# An antibody Fv against a MoaD/ThiS family protein

The binder covers a patch of strands, their neighbouring loops and the C-terminal tail of a MoaD/ThiS family protein from Parvularcula marina. This surface mixes hydrophobic and charged side chains. All structures and binding effects here come from computation, not experiment.

Target: MLRVVLYGKFVDLAGEPDFALKLPQAEMSVEEVVSLIAETRGDLAVELGKESTRIAVNDVLDVTGPRLTDGDEIAFLPPVSGG

Starting Fv: VH: DVQLQESGPSLVKPSQTLSLTCSVTGDIEDVLFDSWIRKFPGNRLEYMGYVINEKIKGYNPSLKSRISITRDTSKNQYYLDLNSVTTEDTATYYCANLDLDYWGQGTLVTVSA VL: DIVLTQSPATLSVTPGNSVSLSCRASQSVGTKLHWYQQKSHESPRLLIKFASELESGIPSRFSGSGSGTDFTLSINSVETEDFGMYFCQQSFNGLYTFGGGTKLEIK

Predicted starting complex, target first:
Amino acid sequence: MLRVVLYGKFVDLAGEPDFALKLPQAEMSVEEVVSLIAETRGDLAVELGKESTRIAVNDVLDVTGPRLTDGDEIAFLPPVSGG
Amino acid sequence: DVQLQESGPSLVKPSQTLSLTCSVTGDIEDVLFDSWIRKFPGNRLEYMGYVINEKIKGYNPSLKSRISITRDTSKNQYYLDLNSVTTEDTATYYCANLDLDYWGQGTLVTVSA
Amino acid sequence: DIVLTQSPATLSVTPGNSVSLSCRASQSVGTKLHWYQQKSHESPRLLIKFASELESGIPSRFSGSGSGTDFTLSINSVETEDFGMYFCQQSFNGLYTFGGGTKLEIK
Repeated sequence: MLRVVLYGKFVDLAGEPDFALKLPQAEMSVEEVVSLIAETRGDLAVELGKESTRIAVNDVLDVTGPRLTDGDEIAFLPPVSGG
Repeated sequence: DVQLQESGPSLVKPSQTLSLTCSVTGDIEDVLFDSWIRKFPGNRLEYMGYVINEKIKGYNPSLKSRISITRDTSKNQYYLDLNSVTTEDTATYYCANLDLDYWGQGTLVTVSA
Repeated sequence: DIVLTQSPATLSVTPGNSVSLSCRASQSVGTKLHWYQQKSHESPRLLIKFASELESGIPSRFSGSGSGTDFTLSINSVETEDFGMYFCQQSFNGLYTFGGGTKLEIK
């Protein structure tokens, strides 16, 4: 399971601060994870996919080109003025 | 809207710790992440680091052993501590959000014997 | 570190003329390049985010372009209120850096 953590307005949009995501592959890109989220949470996925959205992987901000696997944590951080 | 305001001493002696506070007011429920930036004489800007929460924080490697950024969410305050200062740390210090689109007014700190 | 090199260091212009300011990154930053204005005795003000997105409240005479390593801030018909320092800043990774700045001054 990949843990998805949400901040700010994304919490309100999802109705929860975090959730687990079952990965269909051994490893996935951020774009592939957002596409997976879109299958059940289209409105959330649109916001998560914006260029203004920041990410942290295993508490590291702005990781370049991460390959996400089971046991990882990805956090999505919105811009301040988005709300 | 969000407003940020720096506060702290304007004069610090060499080898002391420079301690500044960023106070945040306004629409704080839109998760605000605090960054610290300084501007040296001669207009050079240096990003010092950020705090998102107790787990996610980062420091400029040039400062790594001397800098600490912490937060008190109950007071809506963020703190900069810079240890072992020298005259090279004389600068205007700004707090800002993570995206650097909201800035405080800045506070000049002079390090002088 | 990702080094941002701004040119020219100083740009003298007569109000009403148009100018372009350059920022070059030492490695690709995609579109994660932002432009700030800082007037005397003021804090930096965000003008352009993500290379080309005009920040709310910024006059439309400001525009940005570029991607990868080469970026341009354009000011169409400079006004007297536009004089000051201009900085680029990258957010490609968690260690932000700023360019050395361009001073825009009256000719």

Numbering runs sequentially along each chain, without an antibody numbering scheme. The heavy chain meets target Y7, L61, L77 and V80, and pairs charges with target R54, D59 and E73. The light chain reaches target E51, S52, R54 and T64. Each trial modifies the current lead and is compared with it.

## 1. Heavy V31->E

Heavy V31->E gives a predicted gain and is carried forward. In CDR-H1, valine rests against target Y7 and G8, whereas glutamate only grazes them and target V80. Heavy N97 also leaves target V80. These lighter contacts do not explain the gain.

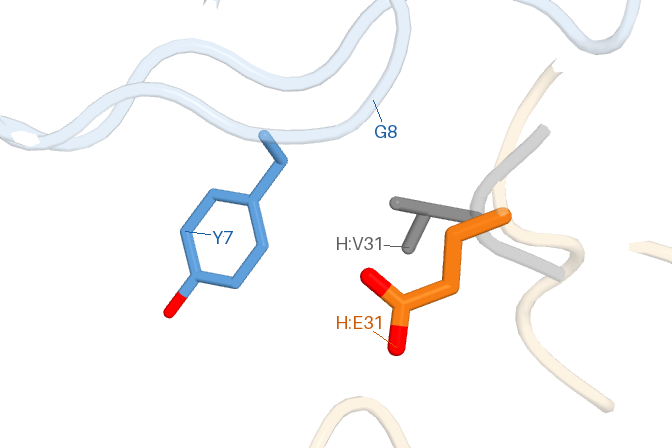
Heavy V31->E beside target Y7 and G8, with the old side chain gray, the new one orange and target residues blue. The close-ups each come from a single predicted structure, whose polar contacts are dashed; some don't hold up in repeat predictions, and the text doesn't count them.

## 2. Heavy E29->V

Heavy E29->V leaves predicted binding about level and is not kept. Glutamate brushes target S81, while valine settles against it and forms a backbone-to-backbone hydrogen bond. Heavy Y102 loses its bond to the target G82 backbone, which may cancel the benefit.

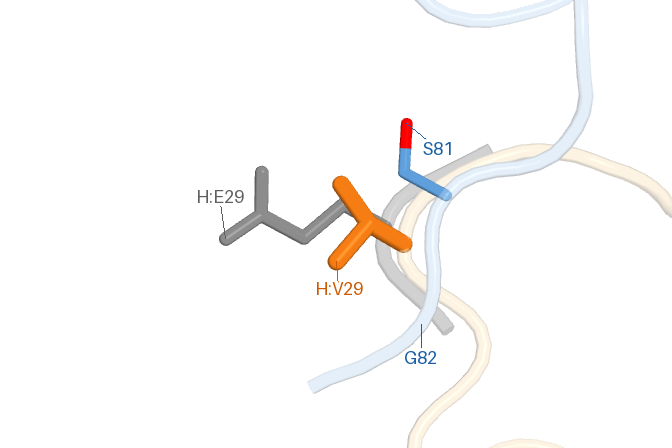
Heavy E29->V near target S81 and G82.

## 3. Heavy L32->V + F33->N

Heavy L32->V + F33->N is predicted to weaken binding. Position 32 lets go of target V80, and position 33 gives up target Y7 and L77. Small, polar asparagine is probably a poor replacement for a ring on that hydrophobic patch, though the substitutions are not separated.

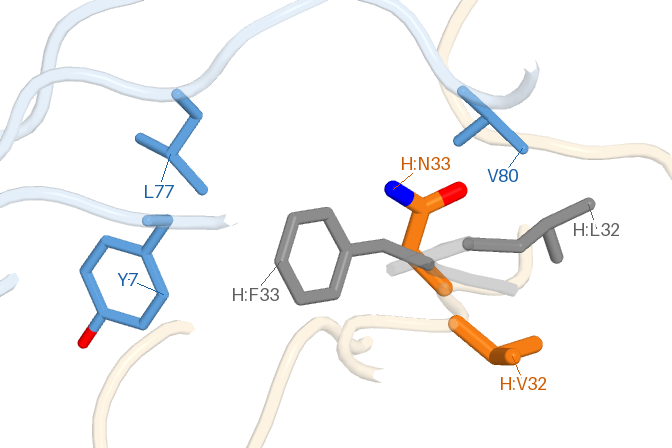
Heavy L32->V and F33->N with target Y7, L77 and V80.

## 4. Heavy L98->F + light S91->P

Heavy L98->F + light S91->P brings a large predicted loss, with no reliable placement of the Fv. Heavy L98 in CDR-H3 normally sits against target R54 and L61, and light S91 skims target D62. The ring may crowd the site, or proline may distort CDR-L3.

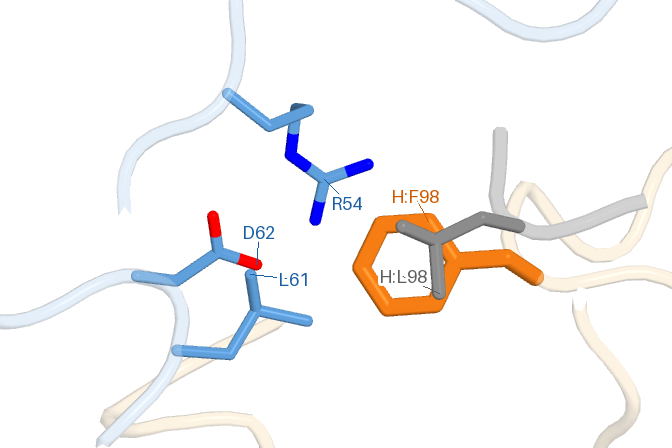
Heavy L98->F with target R54, L61 and D62.

## 5. Heavy L98->Y + heavy Y102->H + light Y96->I

Heavy L98->Y + heavy Y102->H + light Y96->I is predicted to weaken binding sharply, leaving the complex too uncertain to read. In the current lead, heavy Y102 contacts target V80 and G82, and light Y96 hydrogen-bonds to target R54. A second loss with an aromatic at heavy 98 suggests limited room, without proving it.

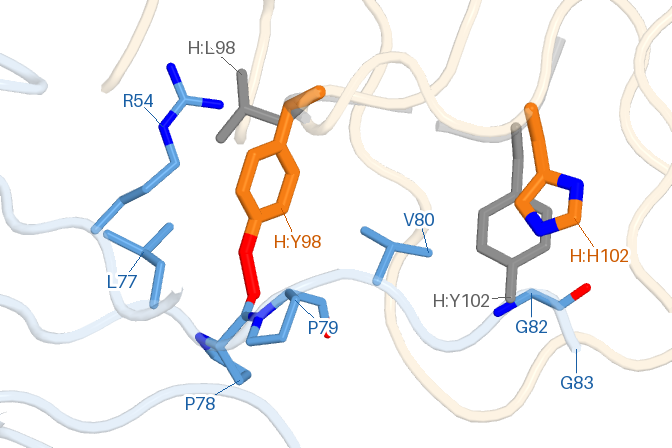
Heavy L98->Y and Y102->H near target R54, L77, V80 and G82.

## 6. Heavy I28->L + heavy E29->V + light F92->L

Heavy I28->L + heavy E29->V + light F92->L is predicted to strengthen binding and becomes the current lead. Leucine 28 reaches target V80 and S81, which isoleucine did not hold, and heavy E31 gains contact with V80 and hydrogen bonds to S81. Heavy D30 and L32 loosen from that tail, heavy V29 stays clear, and light L92 touches target T64 more lightly. A better fit around the tail is plausible, but no single substitution can be credited.

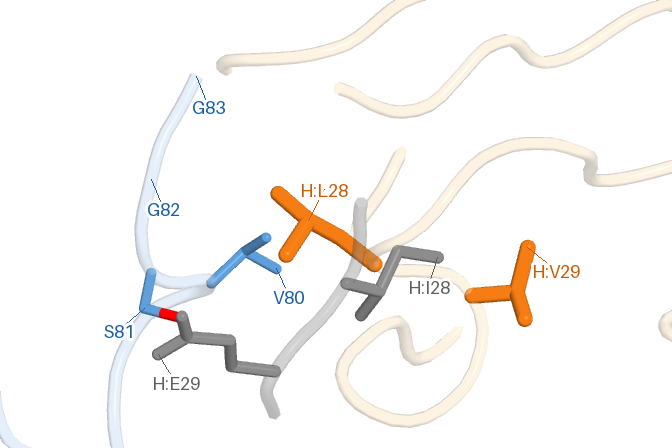
Heavy I28->L and E29->V along target V80 to G83.

## 7. Heavy I56->N

Heavy I56->N alone causes a large predicted loss. Isoleucine in CDR-H2 lies against target A56 and D59, but asparagine keeps only D59, and heavy K55 loses its salt bridge to that aspartate. The hydrophobic side chain probably both covers the alanine and steadies the neighbouring charge pair.

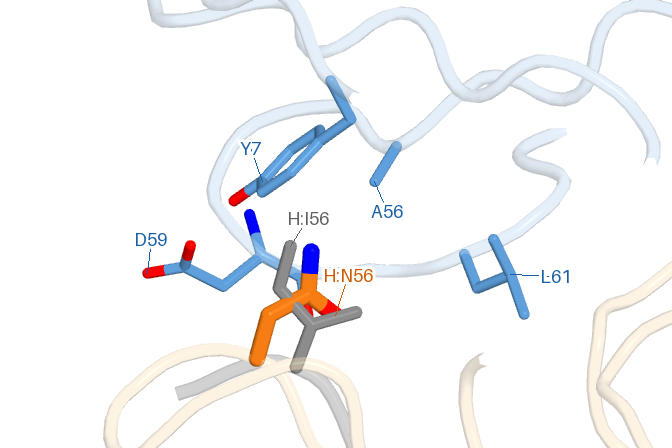
Heavy I56->N among target Y7, A56, D59 and L61.

## 8. Light F50->N + G94->R + Y96->E

Light F50->N + G94->R + Y96->E is predicted to weaken binding greatly. Position 50 leaves target E51 and S52, and light T31 loses its hydrogen bond to E51. Position 94 trades a backbone bond to target D62 for contact with target V60. Glutamate 96 forms a salt bridge with target R54 but sits near D62, where repulsion may offset it.

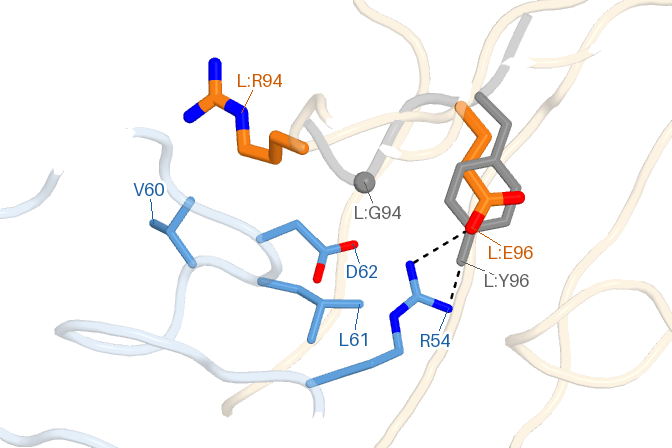
Light G94->R and Y96->E with target R54, V60, L61 and D62.

## 9. Heavy L28->V + L32->Q + N53->I

A large predicted loss follows heavy L28->V + L32->Q + N53->I, and no dependable binding geometry emerges. Shorter valine may fall short of target V80 and S81, and isoleucine cannot reproduce asparagine's side-chain hydrogen bond to target Y7. Heavy L32 only grazed target V80 beforehand. The cause remains unresolved.

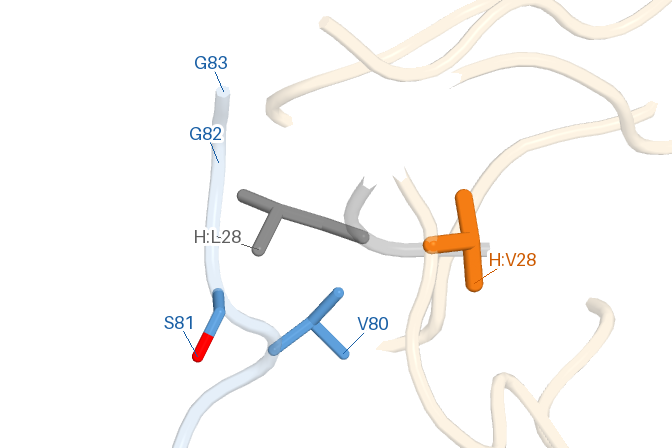
Heavy L28->V beside target V80 to G83.

## 10. Heavy L28->D + K55->S + Y102->F

Heavy L28->D + K55->S + Y102->F yields a predicted loss. Aspartate gives up leucine's contact with target V80, and heavy E31 slips from the tail too. Serine still touches target D59 but cannot form lysine's salt bridges to D59 and E73. Phenylalanine retains tyrosine's contact with target V80, making the other substitutions likelier causes.

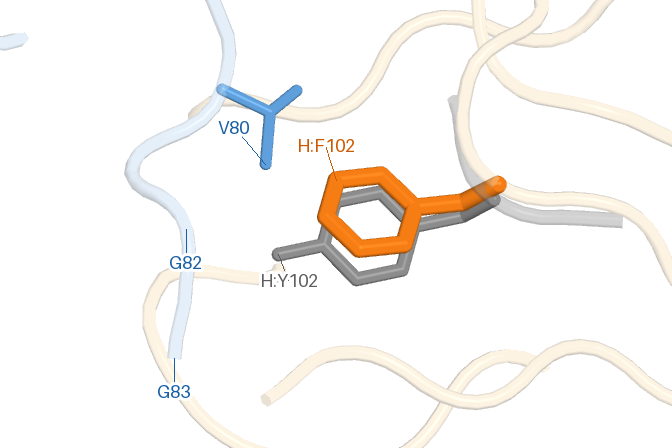
Heavy Y102->F near target V80, G82 and G83.

## 11. Light N93->T + Y96->L

Light N93->T + Y96->L produces a predicted gain, and both are carried forward. These CDR-L3 positions give up hydrogen bonds to target T64 and R54, respectively, keeping only faint contact. The heavy L98 backbone now bonds to target R54, perhaps helped by the smaller leucine nearby. That bond also appears in trial 8, so it cannot ensure a gain.

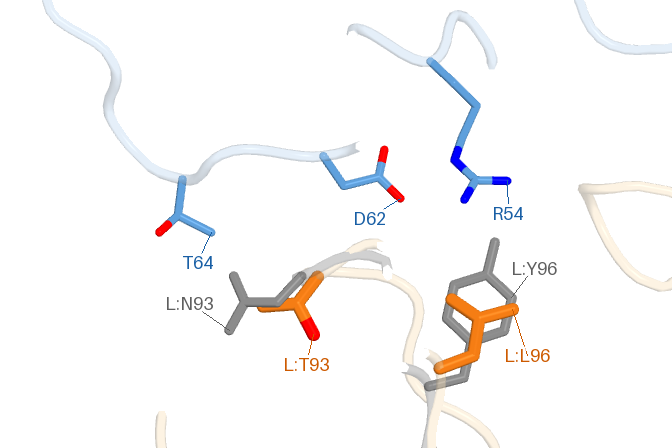
Light N93->T and Y96->L with target R54, D62 and T64.

## 12. Heavy K55->R + light T93->H

Predicted binding holds steady with heavy K55->R + light T93->H, so the current lead stays. Arginine preserves the salt bridges to target D59 and E73 without lysine's close approach to target R3. Histidine, like threonine, merely brushes target D62 and T64. Either positive residue seems to suit heavy 55.

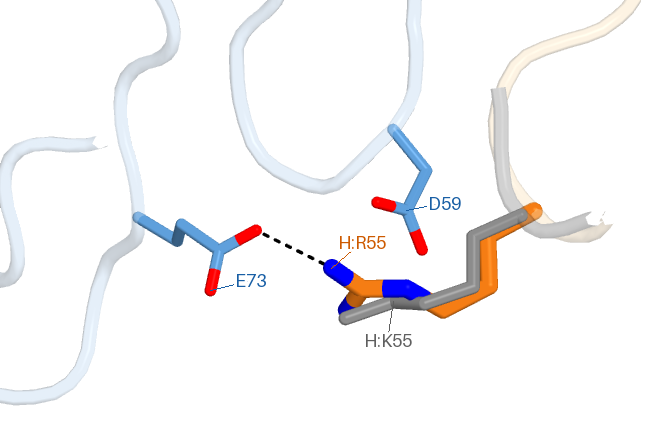
Heavy K55->R facing target D59 and E73.

## 13. Heavy Y50->G + light F50->A

Heavy Y50->G + light F50->A is predicted to weaken binding severely, and the Fv cannot be placed with confidence. The heavy-chain ring covered target L61, and the light-chain ring covered target E51 and S52. Removing both probably leaves gaps, though their separate costs are unknown.

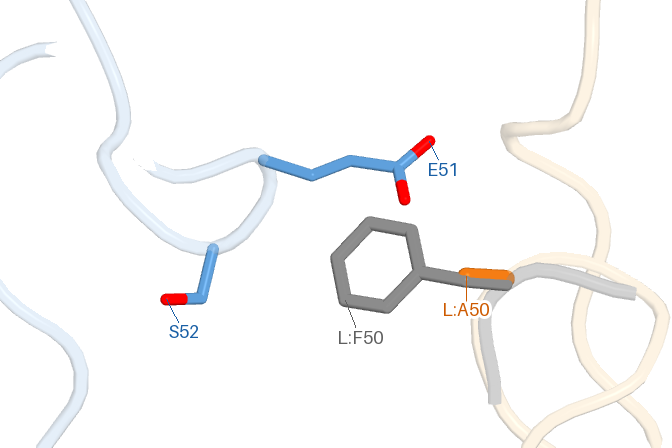
Light F50->A near target E51 and S52, with the variant laid onto the earlier design's pose.

## 14. Heavy L32->M + heavy N53->D + light L95->I

Heavy L32->M + heavy N53->D + light L95->I makes little predicted difference and is set aside. Aspartate keeps the hydrogen bond to target Y7, consistent with both side chains being acceptors, and also leans against it. Methionine drops a faint contact with target V80, while light 95 remains off the target.

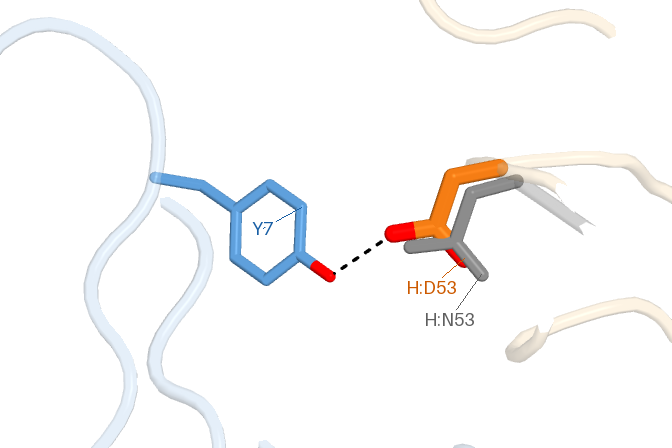
Heavy N53->D beside target Y7.

## 15. Heavy D34->F + N53->D

With heavy D34->F + N53->D, the predicted loss is large. Aspartate 53 again bonds to target Y7, and its tolerance in trial 14 casts suspicion on position 34. Neither residue there holds the target, so contacts offer no explanation. The bulky ring may disturb the Fv's own structure.

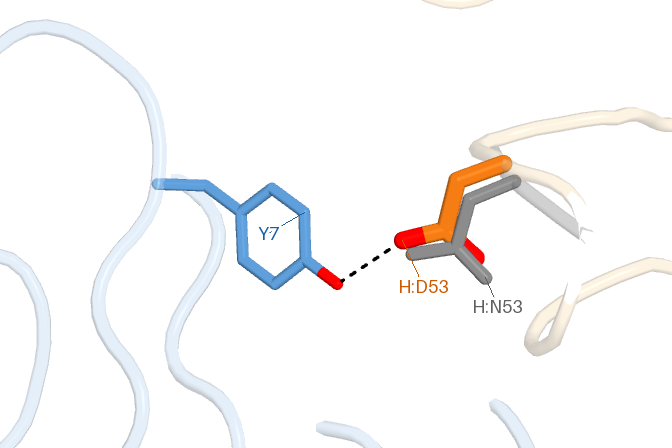
Heavy N53->D with target Y7.

## 16. Heavy L32->M

Heavy L32->M on its own leaves predicted binding essentially unchanged and is not adopted. Leucine's glancing contact with target V80 disappears, suggesting that it contributes little in the current lead.

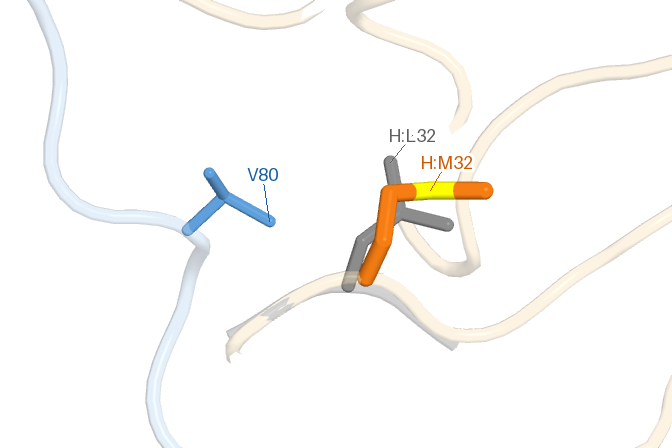
Heavy L32->M near target V80.

## 17. Heavy E31->D + heavy L32->T + light S91->V

Heavy E31->D + heavy L32->T + light S91->V results in a predicted loss. Glutamate lies against target V80, but shorter aspartate only grazes it and target G8. Heavy 32 and light 91 keep their faint contacts with target V80 and D62, respectively. Lost reach at heavy 31 is a plausible cause, though not an isolated one.

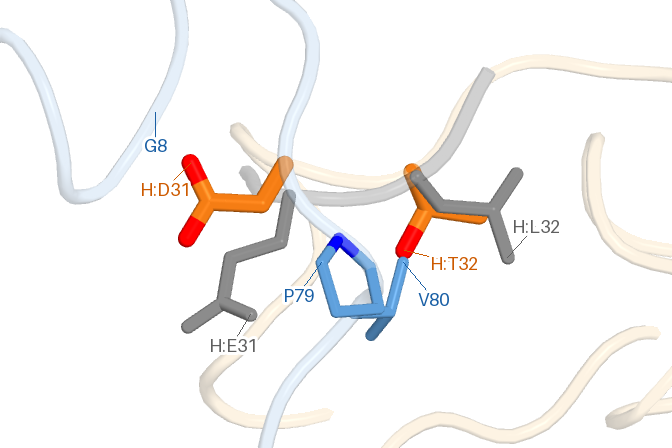
Heavy E31->D and L32->T near target G8, P79 and V80.

## The final design

The best design comes from trial 11 and carries heavy I28->L + E29->V + V31->E and light F92->L + N93->T + Y96->L. It shows a large predicted gain over the start, with a confidently modelled interface.

Final Fv: VH: DVQLQESGPSLVKPSQTLSLTCSVTGDLVDELFDSWIRKFPGNRLEYMGYVINEKIKGYNPSLKSRISITRDTSKNQYYLDLNSVTTEDTATYYCANLDLDYWGQGTLVTVSA VL: DIVLTQSPATLSVTPGNSVSLSCRASQSVGTKLHWYQQKSHESPRLLIKFASELESGIPSRFSGSGSGTDFTLSINSVETEDFGMYFCQQSLTGLLTFGGGTKLEIK

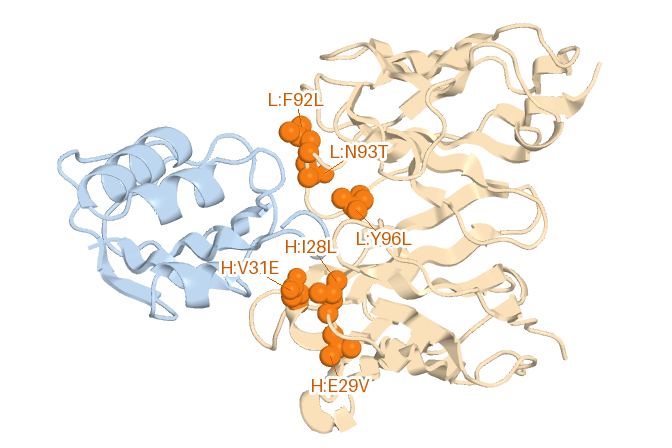
The final complex, with the target pale blue, the binder pale orange and side chains that differ from the start as orange spheres.

## What this target wants

The predictions favor hydrophobic cover for the target's exposed face: heavy F33 and I52 over target Y7 and L77, heavy Y50 and L98 at target L61, and heavy I56 at target A56. Of these, only heavy I56 is tested alone. Light F50 supplies a ring against target E51 and S52, while heavy L28, E31 and Y102 gather around target V80.

Among polar partners, they favor lysine or arginine at heavy 55 for target D59 and E73, and asparagine or aspartate at heavy 53 for target Y7. Target R54 pairs with heavy D99 and the heavy L98 backbone, with leucine nearby at light 96. Light G94 offers its backbone to target D62.

Avoid asparagine at heavy 56. More tentatively, since these substitutions come in groups, avoid aromatics at heavy 34 and 98, shorter side chains at heavy 28 and 31, and removing the rings at heavy 33, heavy 50 or light 50. An added hydrogen bond or salt bridge does not by itself promise a predicted gain.